# Substitutions in a minibinder against a MarR family regulator

The target was a MarR family transcriptional regulator from Eubacteriales.

Target sequence: MTTNEASKQVARYYHVWRETNRIYSDWAKKHDISYNALLILYSLWNAKHYCTQKMICDQWMLPKQTVNTILKEFEKKELVFFGSTPYDHRKRGIRLTDAGIAYAQDVIPKLMELETQAMEKMGKDRADALIENTALFIDYFKEGMNHE

Starting binder sequence: MTPEERRKEALRVKIREQIAYLAEHGGKNYFMTVLQFAAADLEEFILDDLAYTANVLSVLVRRVKAAQ

A model of the two together, with the target as the first chain:
Amino acid sequence: MTTNEASKQVARYYHVWRETNRIYSDWAKKHDISYNALLILYSLWNAKHYCTQKMICDQWMLPKQTVNTILKEFEKKELVFFGSTPYDHRKRGIRLTDAGIAYAQDVIPKLMELETQAMEKMGKDRADALIENTALFIDYFKEGMNHE
Amino acid sequence: MTPEERRKEALRVKIREQIAYLAEHGGKNYFMTVLQFAAADLEEFILDDLAYTANVLSVLVRRVKAAQ
């Protein structure tokens, strides 16, 4: 593959990536919340028993101030509360309130269903190829960065 | 069986009953929720994880009952 051909493939890759992000942005808009608020709600819904601000920041590559602002908005709406984590009293966990659980149930599971249905239509071989080829691109990119 | 192990098993039983209730009465809106919780490996959960899980499911079960 020539450098010019590779450059064109990078552009196509970014187009697909942007359209993927648009799907989630559109879902957030439908539910009258920001894209970042949807990501945070997704993390809270999928957490087993607690979620920390650090976990959310790391999962979505979001600045601490952005996550804190949205969590404070959720707290004001009585969707979340803060408490001690089970294993480290110095870390504050974030949990959904009863209202937050009901709200997240209305927003997150249908989105997850649509994701799952799309993946089912791809089938195992195409789904595995998508994931494995994306991971390989990331590995080669990181390899190039490490040699700089 | 230790007292903590008895409490864990009691919560696992409650969680399984809550999942079954949602599967039977929750309809399509709870399909993915039921799938997610049914896939959880409850034997690997510590007591606090089980307690939180039971609370989440209790909220959802009450909501389904209120809608009937």

All structures here were modeled, and every binding outcome is a prediction drawn from them, not a measurement.

## Mutant 1: I46->L

I46->L, in a loop of the binder, gave a much poorer predicted binder than the starting design. The isoleucine had rested against target Y87, whereas the leucine mutant could not be placed reliably on the target. The two side chains are the same size but branch at different carbons, so this site may depend on shape as well as hydrophobicity. The starting design was retained.

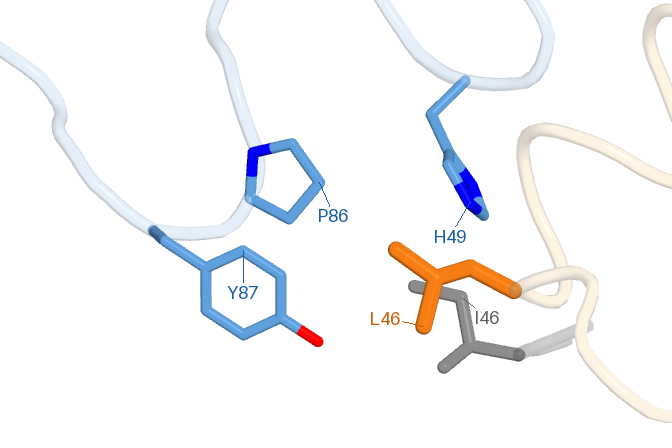
I46->L beside target H49, P86 and Y87, with the old side chain in gray, the new one in orange and target residues in blue. Here and below, any dashes link polar atoms that lie close in one sampled model; the text follows the consensus of the predictions, so the two can differ.

## Mutant 2: K28->S + A40->L + N55->R

The combination K28->S + A40->L + N55->R was expected to help. In helix 2, binder K28 had made no lasting contact, and the serine only grazed target E113. At loop position 40, leucine reached target K48, which alanine had not. In helix 3, binder N55 had brushed target D98 and I101, while the longer, positively charged arginine formed a salt bridge with D98. Either the new packing or the charge pair could have contributed, and this mutant did not separate them. It became the best design so far, and all three substitutions were carried forward.

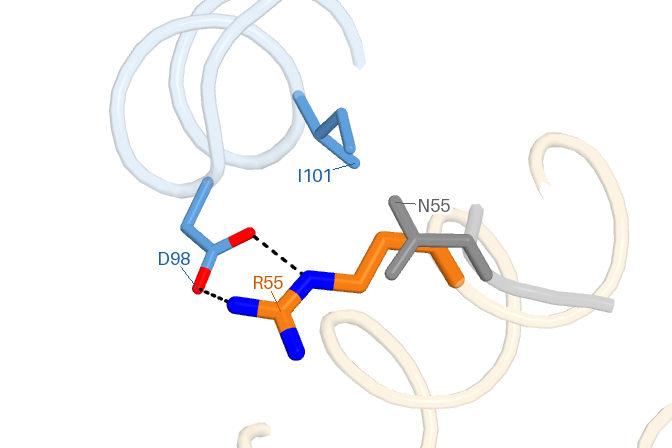
N55->R with target D98 and I101.

## Mutant 3: R55->L

R55->L was expected to hurt badly compared with the best design so far. Binder R55 had paired with target D98, and without it no dependable binding mode emerged. Leucine offers a carboxylate neither a positive charge nor a hydrogen bond, which probably explains the loss. Arginine stayed.

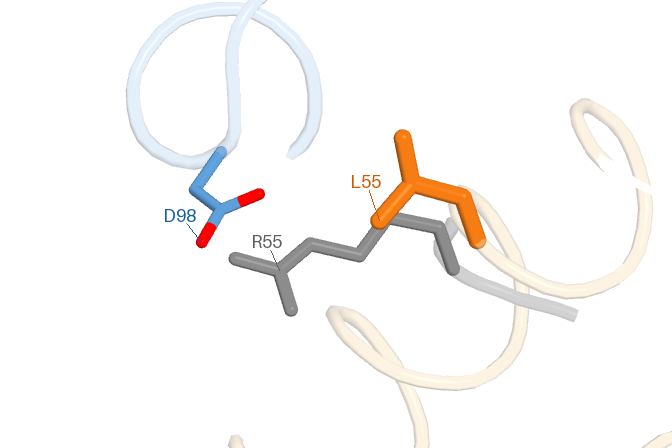
R55->L with target D98.

## Mutant 4: V56->Q

With V56->Q in helix 3, the design became a far poorer predicted binder. The valine had sat against target I101, one branched hydrocarbon meeting another. The glutamine mutant's position on the target was uncertain, perhaps because a longer side chain with a polar amide fitted this greasy spot poorly. Valine was kept.

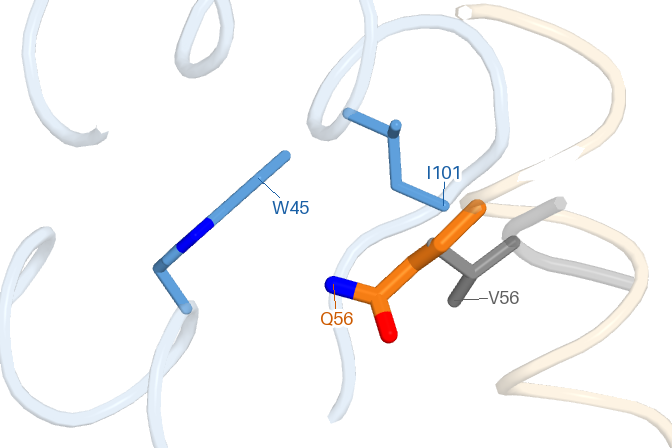
V56->Q with target W45 and I101.

## Mutant 5: R55->H

R55->H made a poorer predicted binder, though the drop was smaller than with leucine. The salt bridge from binder R55 to target D98 gave way to a hydrogen bond from histidine, which is shorter and mostly uncharged at neutral pH. The series suggested an order of preference opposite D98: a positive charge, then a neutral hydrogen bond partner, then a plain hydrocarbon. The substitution was dropped.

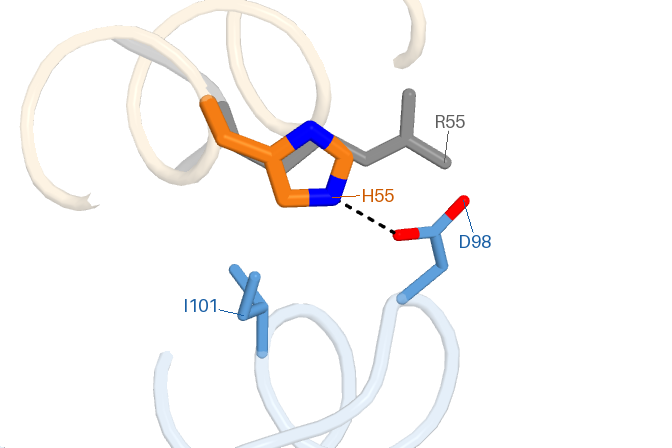
R55->H with target D98 and I101.

## Mutant 6: T33->S + I46->L + D49->T

Together, T33->S + I46->L + D49->T were expected to hurt severely. In the best design so far, binder T33 in helix 2 touched target W45 and hydrogen bonded to Q105, and binder I46 lay against target P86 and Y87. Binder D49, in helix 3, leaned on target H49, hydrogen bonded to H49 and Y87, and formed a salt bridge with R95.

The mutant had no trustworthy modeled complex. Serine lacks threonine's methyl group, and threonine lacks aspartate's charge, but I46->L had already been damaging alone, so the cost of the other two could not be judged. None was kept.

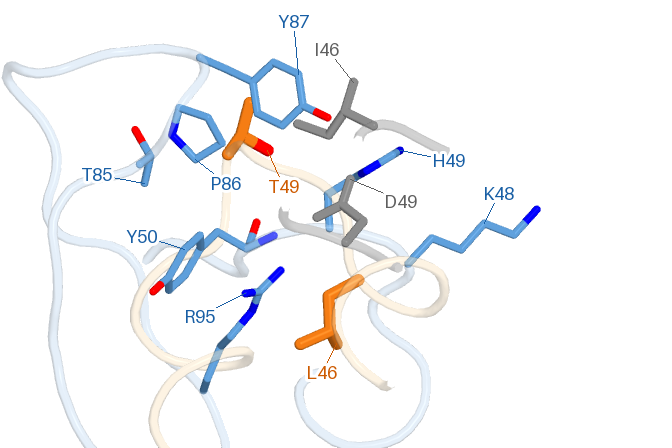
D49->T and I46->L, with the mutant overlaid on the earlier design's pose, near target K48, H49, Y50, T85, P86, Y87 and R95.

## Mutant 7: T33->W

A much poorer predicted binder came from T33->W. The small binder threonine had served two purposes, fitting against target W45 while hydrogen bonding to Q105. With tryptophan, the model found no convincing placement. The indole was probably too bulky for the space, and it also removed the hydroxyl. Threonine remained.

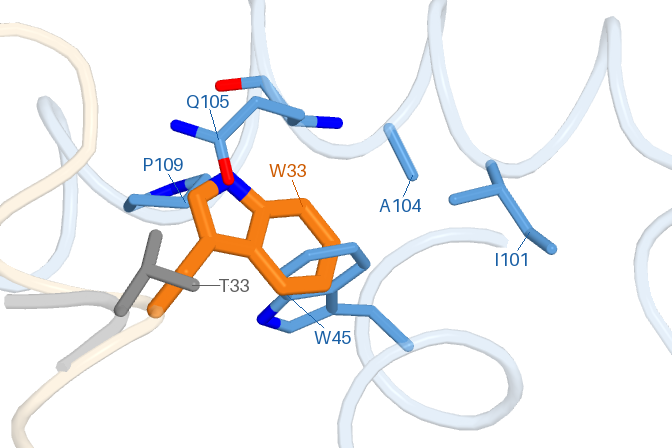
T33->W, overlaid on the earlier design's pose, with target W45, I101, A104, Q105 and P109.

## Mutant 8: D49->E + Y52->K + R55->E

D49->E + Y52->K + R55->E, all in helix 3, were expected to hurt greatly. Binder D49 had engaged target H49, Y87 and R95. Binder Y52 had lain along target R95 and hydrogen bonded to the backbone of L96, and binder R55 had paired with target D98.

How the mutant would sit was unresolved. Glutamate at 49 kept the charge but moved it outward, lysine at 52 put a positive charge near target R95, and glutamate at 55 put a negative one near target D98. Repulsion between like charges was a plausible cause, although no single substitution could be blamed. All three were discarded.

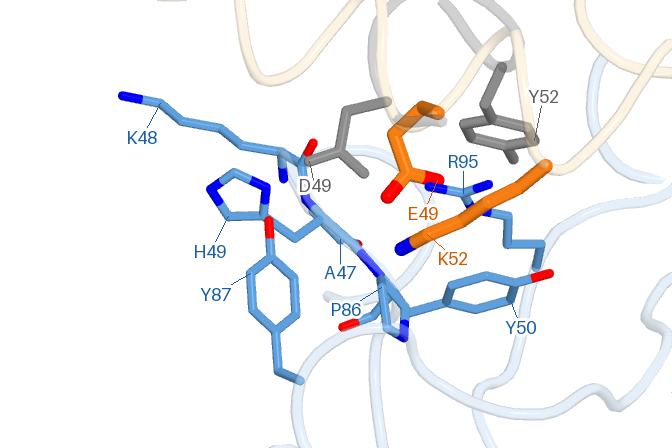
D49->E and Y52->K, with the mutant overlaid on the earlier design's pose, near target A47, K48, H49, Y50, P86, Y87 and R95.

## Mutant 9: D49->K

The charge reversal D49->K was expected to hurt. The lysine lay against target K48 and H49, but the aspartate's hydrogen bonds to H49 and Y87 and its salt bridge with R95 were gone. Binder I46 also lost its contacts with target P86 and Y87, so the effect spread into the neighboring loop. This suggested that the aspartate helped seat that whole part of the binder, and it was retained.

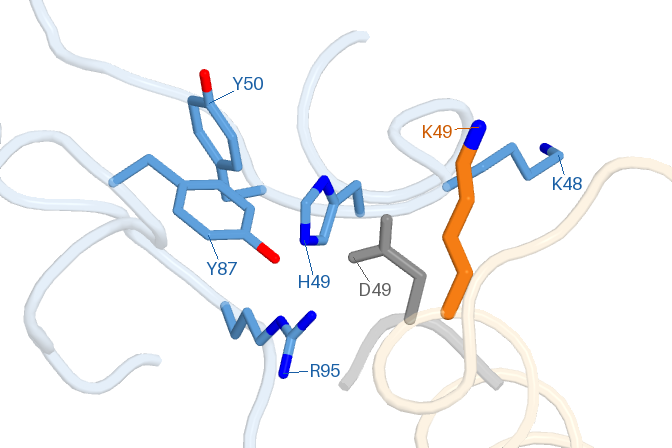
D49->K with target K48, H49, Y50, Y87 and R95.

## Mutant 10: N29->D

N29->D, in helix 2, yielded a better predicted binder. Asparagine and aspartate made the same backbone hydrogen bond to target Q105, so the contacts did not explain the gain. An acidic residue near the start of a helix can stabilize it, but that was only a possibility here. This mutant became the best design so far, with D29 carried forward.

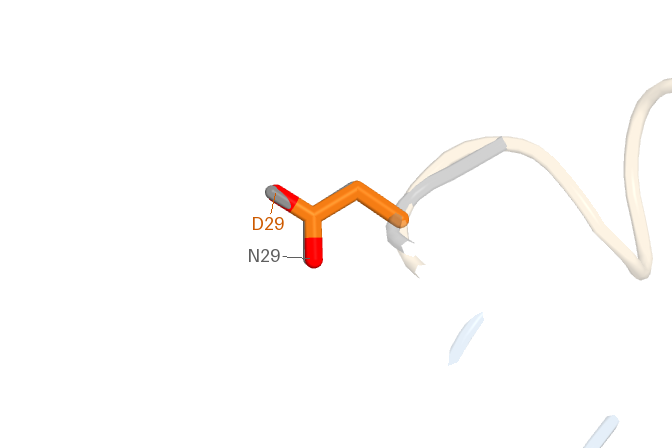
N29->D, with no target residue near enough to be drawn.

## Mutant 11: K14->R + L40->N + I46->L

The mutant K14->R + L40->N + I46->L was a far poorer predicted binder. Binder K14, in helix 1, had no persistent contact with the target. Binder L40 had rested on target K48, and binder I46 on target P86 and Y87. No reliable complex was obtained after the changes. A polar asparagine may have suited the hydrocarbon stem of K48 less well than leucine, but I46->L could have accounted for the result by itself. The set was not adopted.

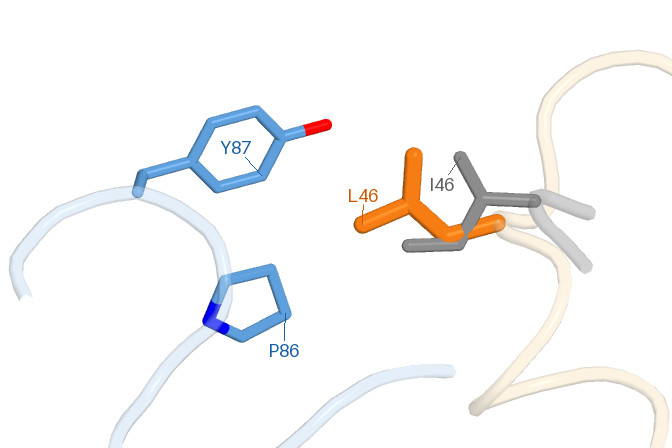
I46->L with target P86 and Y87.

## Mutant 12: M32->T + T33->S + I46->F

M32->T + T33->S + I46->F was expected to do considerable harm. Binder M32, in helix 2, had stretched across target P109, M112, E113 and T116, while the shorter threonine reached only P109. Serine at 33 preserved the hydrogen bond to target Q105 but lost W45, consistent with the missing methyl group. Phenylalanine at 46 kept target Y87 and lost P86, and the adjacent binder F45 came away from target K48.

Packing thinned at every substituted site, which probably explained the outcome, although the share of each was unknown. The best design so far was unchanged.

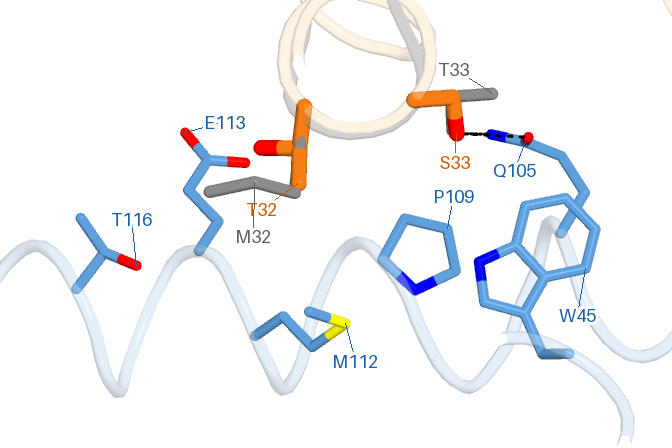
M32->T and T33->S with target W45, Q105, P109, M112, E113 and T116.

## Mutant 13: M32->F + L60->R + R63->V

Combining M32->F + L60->R + R63->V produced a much poorer predicted binder. Binder M32 had covered the target patch formed by P109, M112, E113 and T116. In helix 3, binder L60 had touched target I101 and Q105. Binder R63 had lain against target A102, hydrogen bonded to its backbone and formed a salt bridge with D106.

The mutant could not be docked with any certainty. It traded a flexible side chain for a rigid ring, brought a charge up to hydrophobic I101 and removed the partner of D106. Any of these might have been costly, and none was carried forward.

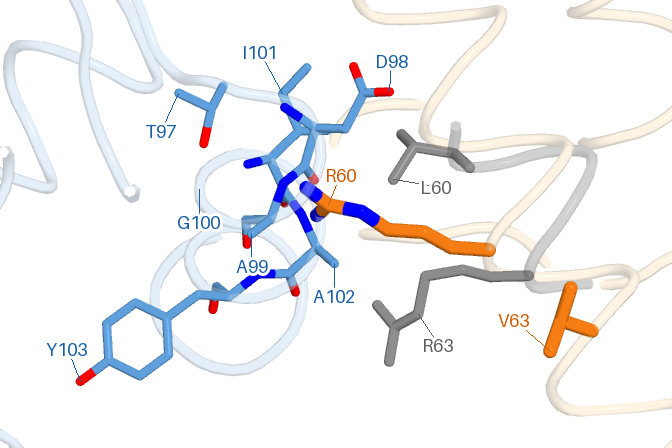
L60->R and R63->V, with the mutant overlaid on the earlier design's pose, near target T97, D98, A99, G100, I101, A102 and Y103.

## Mutant 14: F37->D

F37->D, in helix 2, was expected to hurt substantially. The binder's phenylalanine had met the ring of target W45, and the aspartate mutant had no well-defined position on the target. A small charged group offers little nonpolar surface to a tryptophan and is costly to shield from water, which likely explained the result. Phenylalanine was kept.

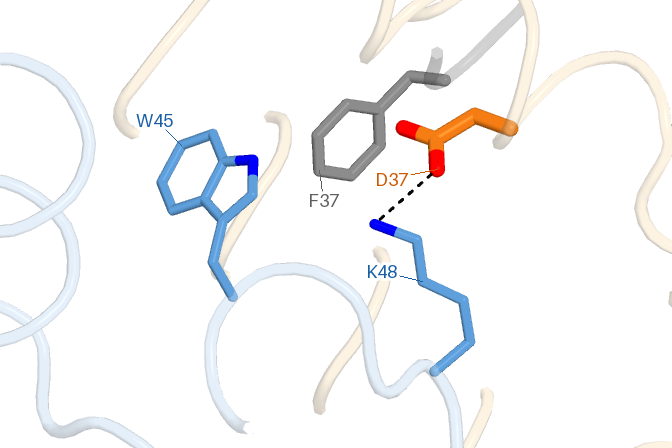
F37->D with target W45 and K48.

## Mutant 15: D49->L

D49->L left the design a far poorer predicted binder. Binder D49 had touched and hydrogen bonded to target H49 while pairing with R95. Leucine can make neither polar interaction, and the modeled complex became unreliable. Both lysine and leucine fared worse than aspartate, pointing to a preference for the carboxylate, though the contacts did not establish why leucine cost more. Aspartate stayed.

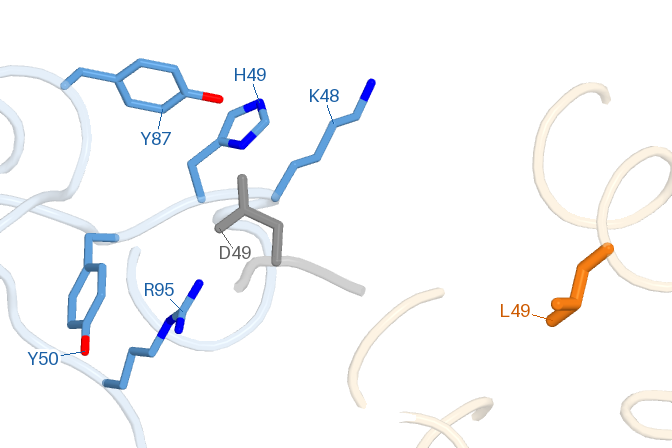
D49->L, overlaid on the earlier design's pose, with target K48, H49, Y50, Y87 and R95.

## Mutant 16: F45->M

The loop substitution F45->M was expected to make little difference. Binder F45 had rested against target K48, whereas methionine made no stable contact. That interaction seemed dispensable, perhaps because binder L40 also covered K48 in the best design so far. With no predicted gain, phenylalanine was retained.

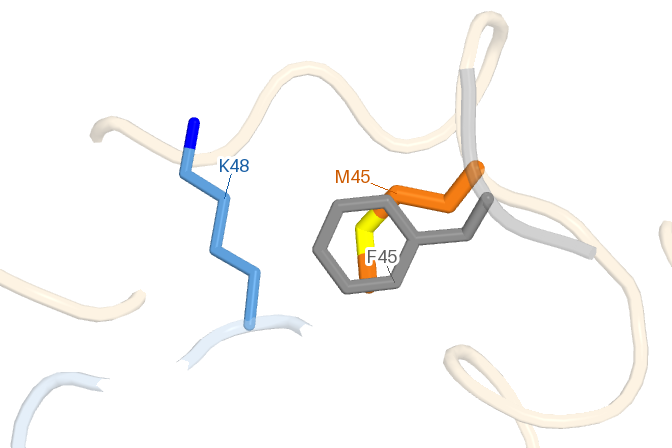
F45->M with target K48.

## Mutant 17: F31->K

F31->K, in helix 2, was expected to help. The phenylalanine had only skimmed target E113, and the lysine made no consistent contact, so no new interaction accounted for the improvement. Lysine may have suited the edge of the interface better, or benefited at a distance from the negative charge of E113. This mutant became the best design so far.

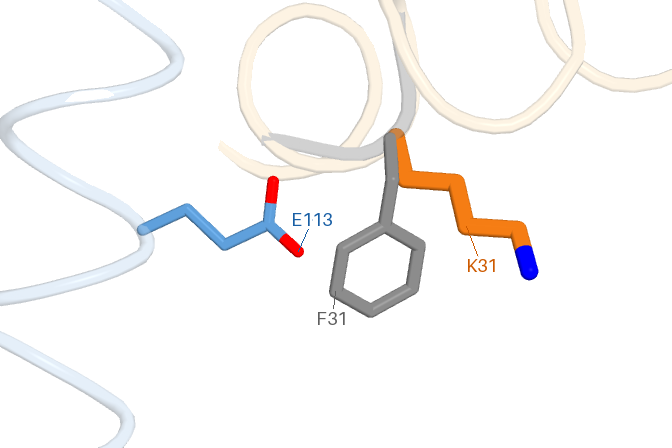
F31->K with target E113.

## The final design

The best design overall carried K28->S + N29->D + F31->K + A40->L + N55->R. It was a far better predicted binder than the starting design, and its interface was modeled with confidence.

Final binder sequence: MTPEERRKEALRVKIREQIAYLAEHGGSDYKMTVLQFAALDLEEFILDDLAYTARVLSVLVRRVKAAQ

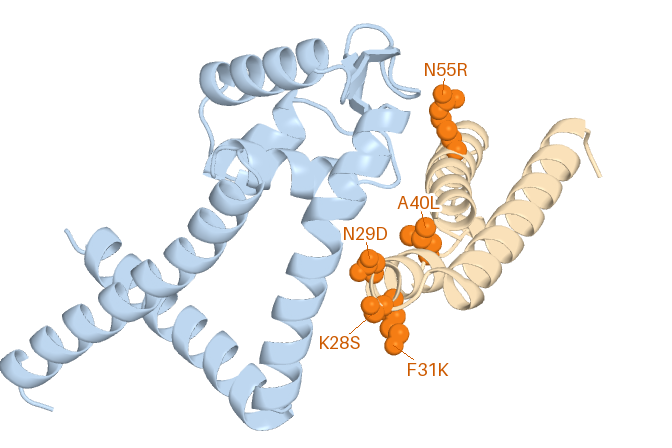
The whole final complex, with the target in pale blue, the binder in pale orange and the side chains that differ from the start as orange spheres.

## What the predictions favored for this target

The predictions favored close nonpolar packing around target W45 and I101. On the binder, that meant a small threonine at 33, which also hydrogen bonded to target Q105, an aromatic ring at 37 and a compact hydrophobic side chain at 56. Loop position 46 favored isoleucine against target P86.

They also favored matched charges: aspartate at binder 49, facing target H49 and R95, and arginine at binder 55, facing target D98.

Binder M32, L40, Y52, L60 and R63 supplied further packing and polar contacts, but were changed only in combinations, so their individual importance was less certain. Binder Y30, Q36, D48 and V59 contacted the target and were never varied. Binder position 45 tolerated methionine, while D29 and K31 improved the prediction without adding contacts.

The changes to avoid, by these predictions, were a bulky ring at binder 33, polar or charged groups at 37 and 56, loss of the charges at 49 and 55, and even the seemingly conservative exchange of isoleucine for leucine at 46.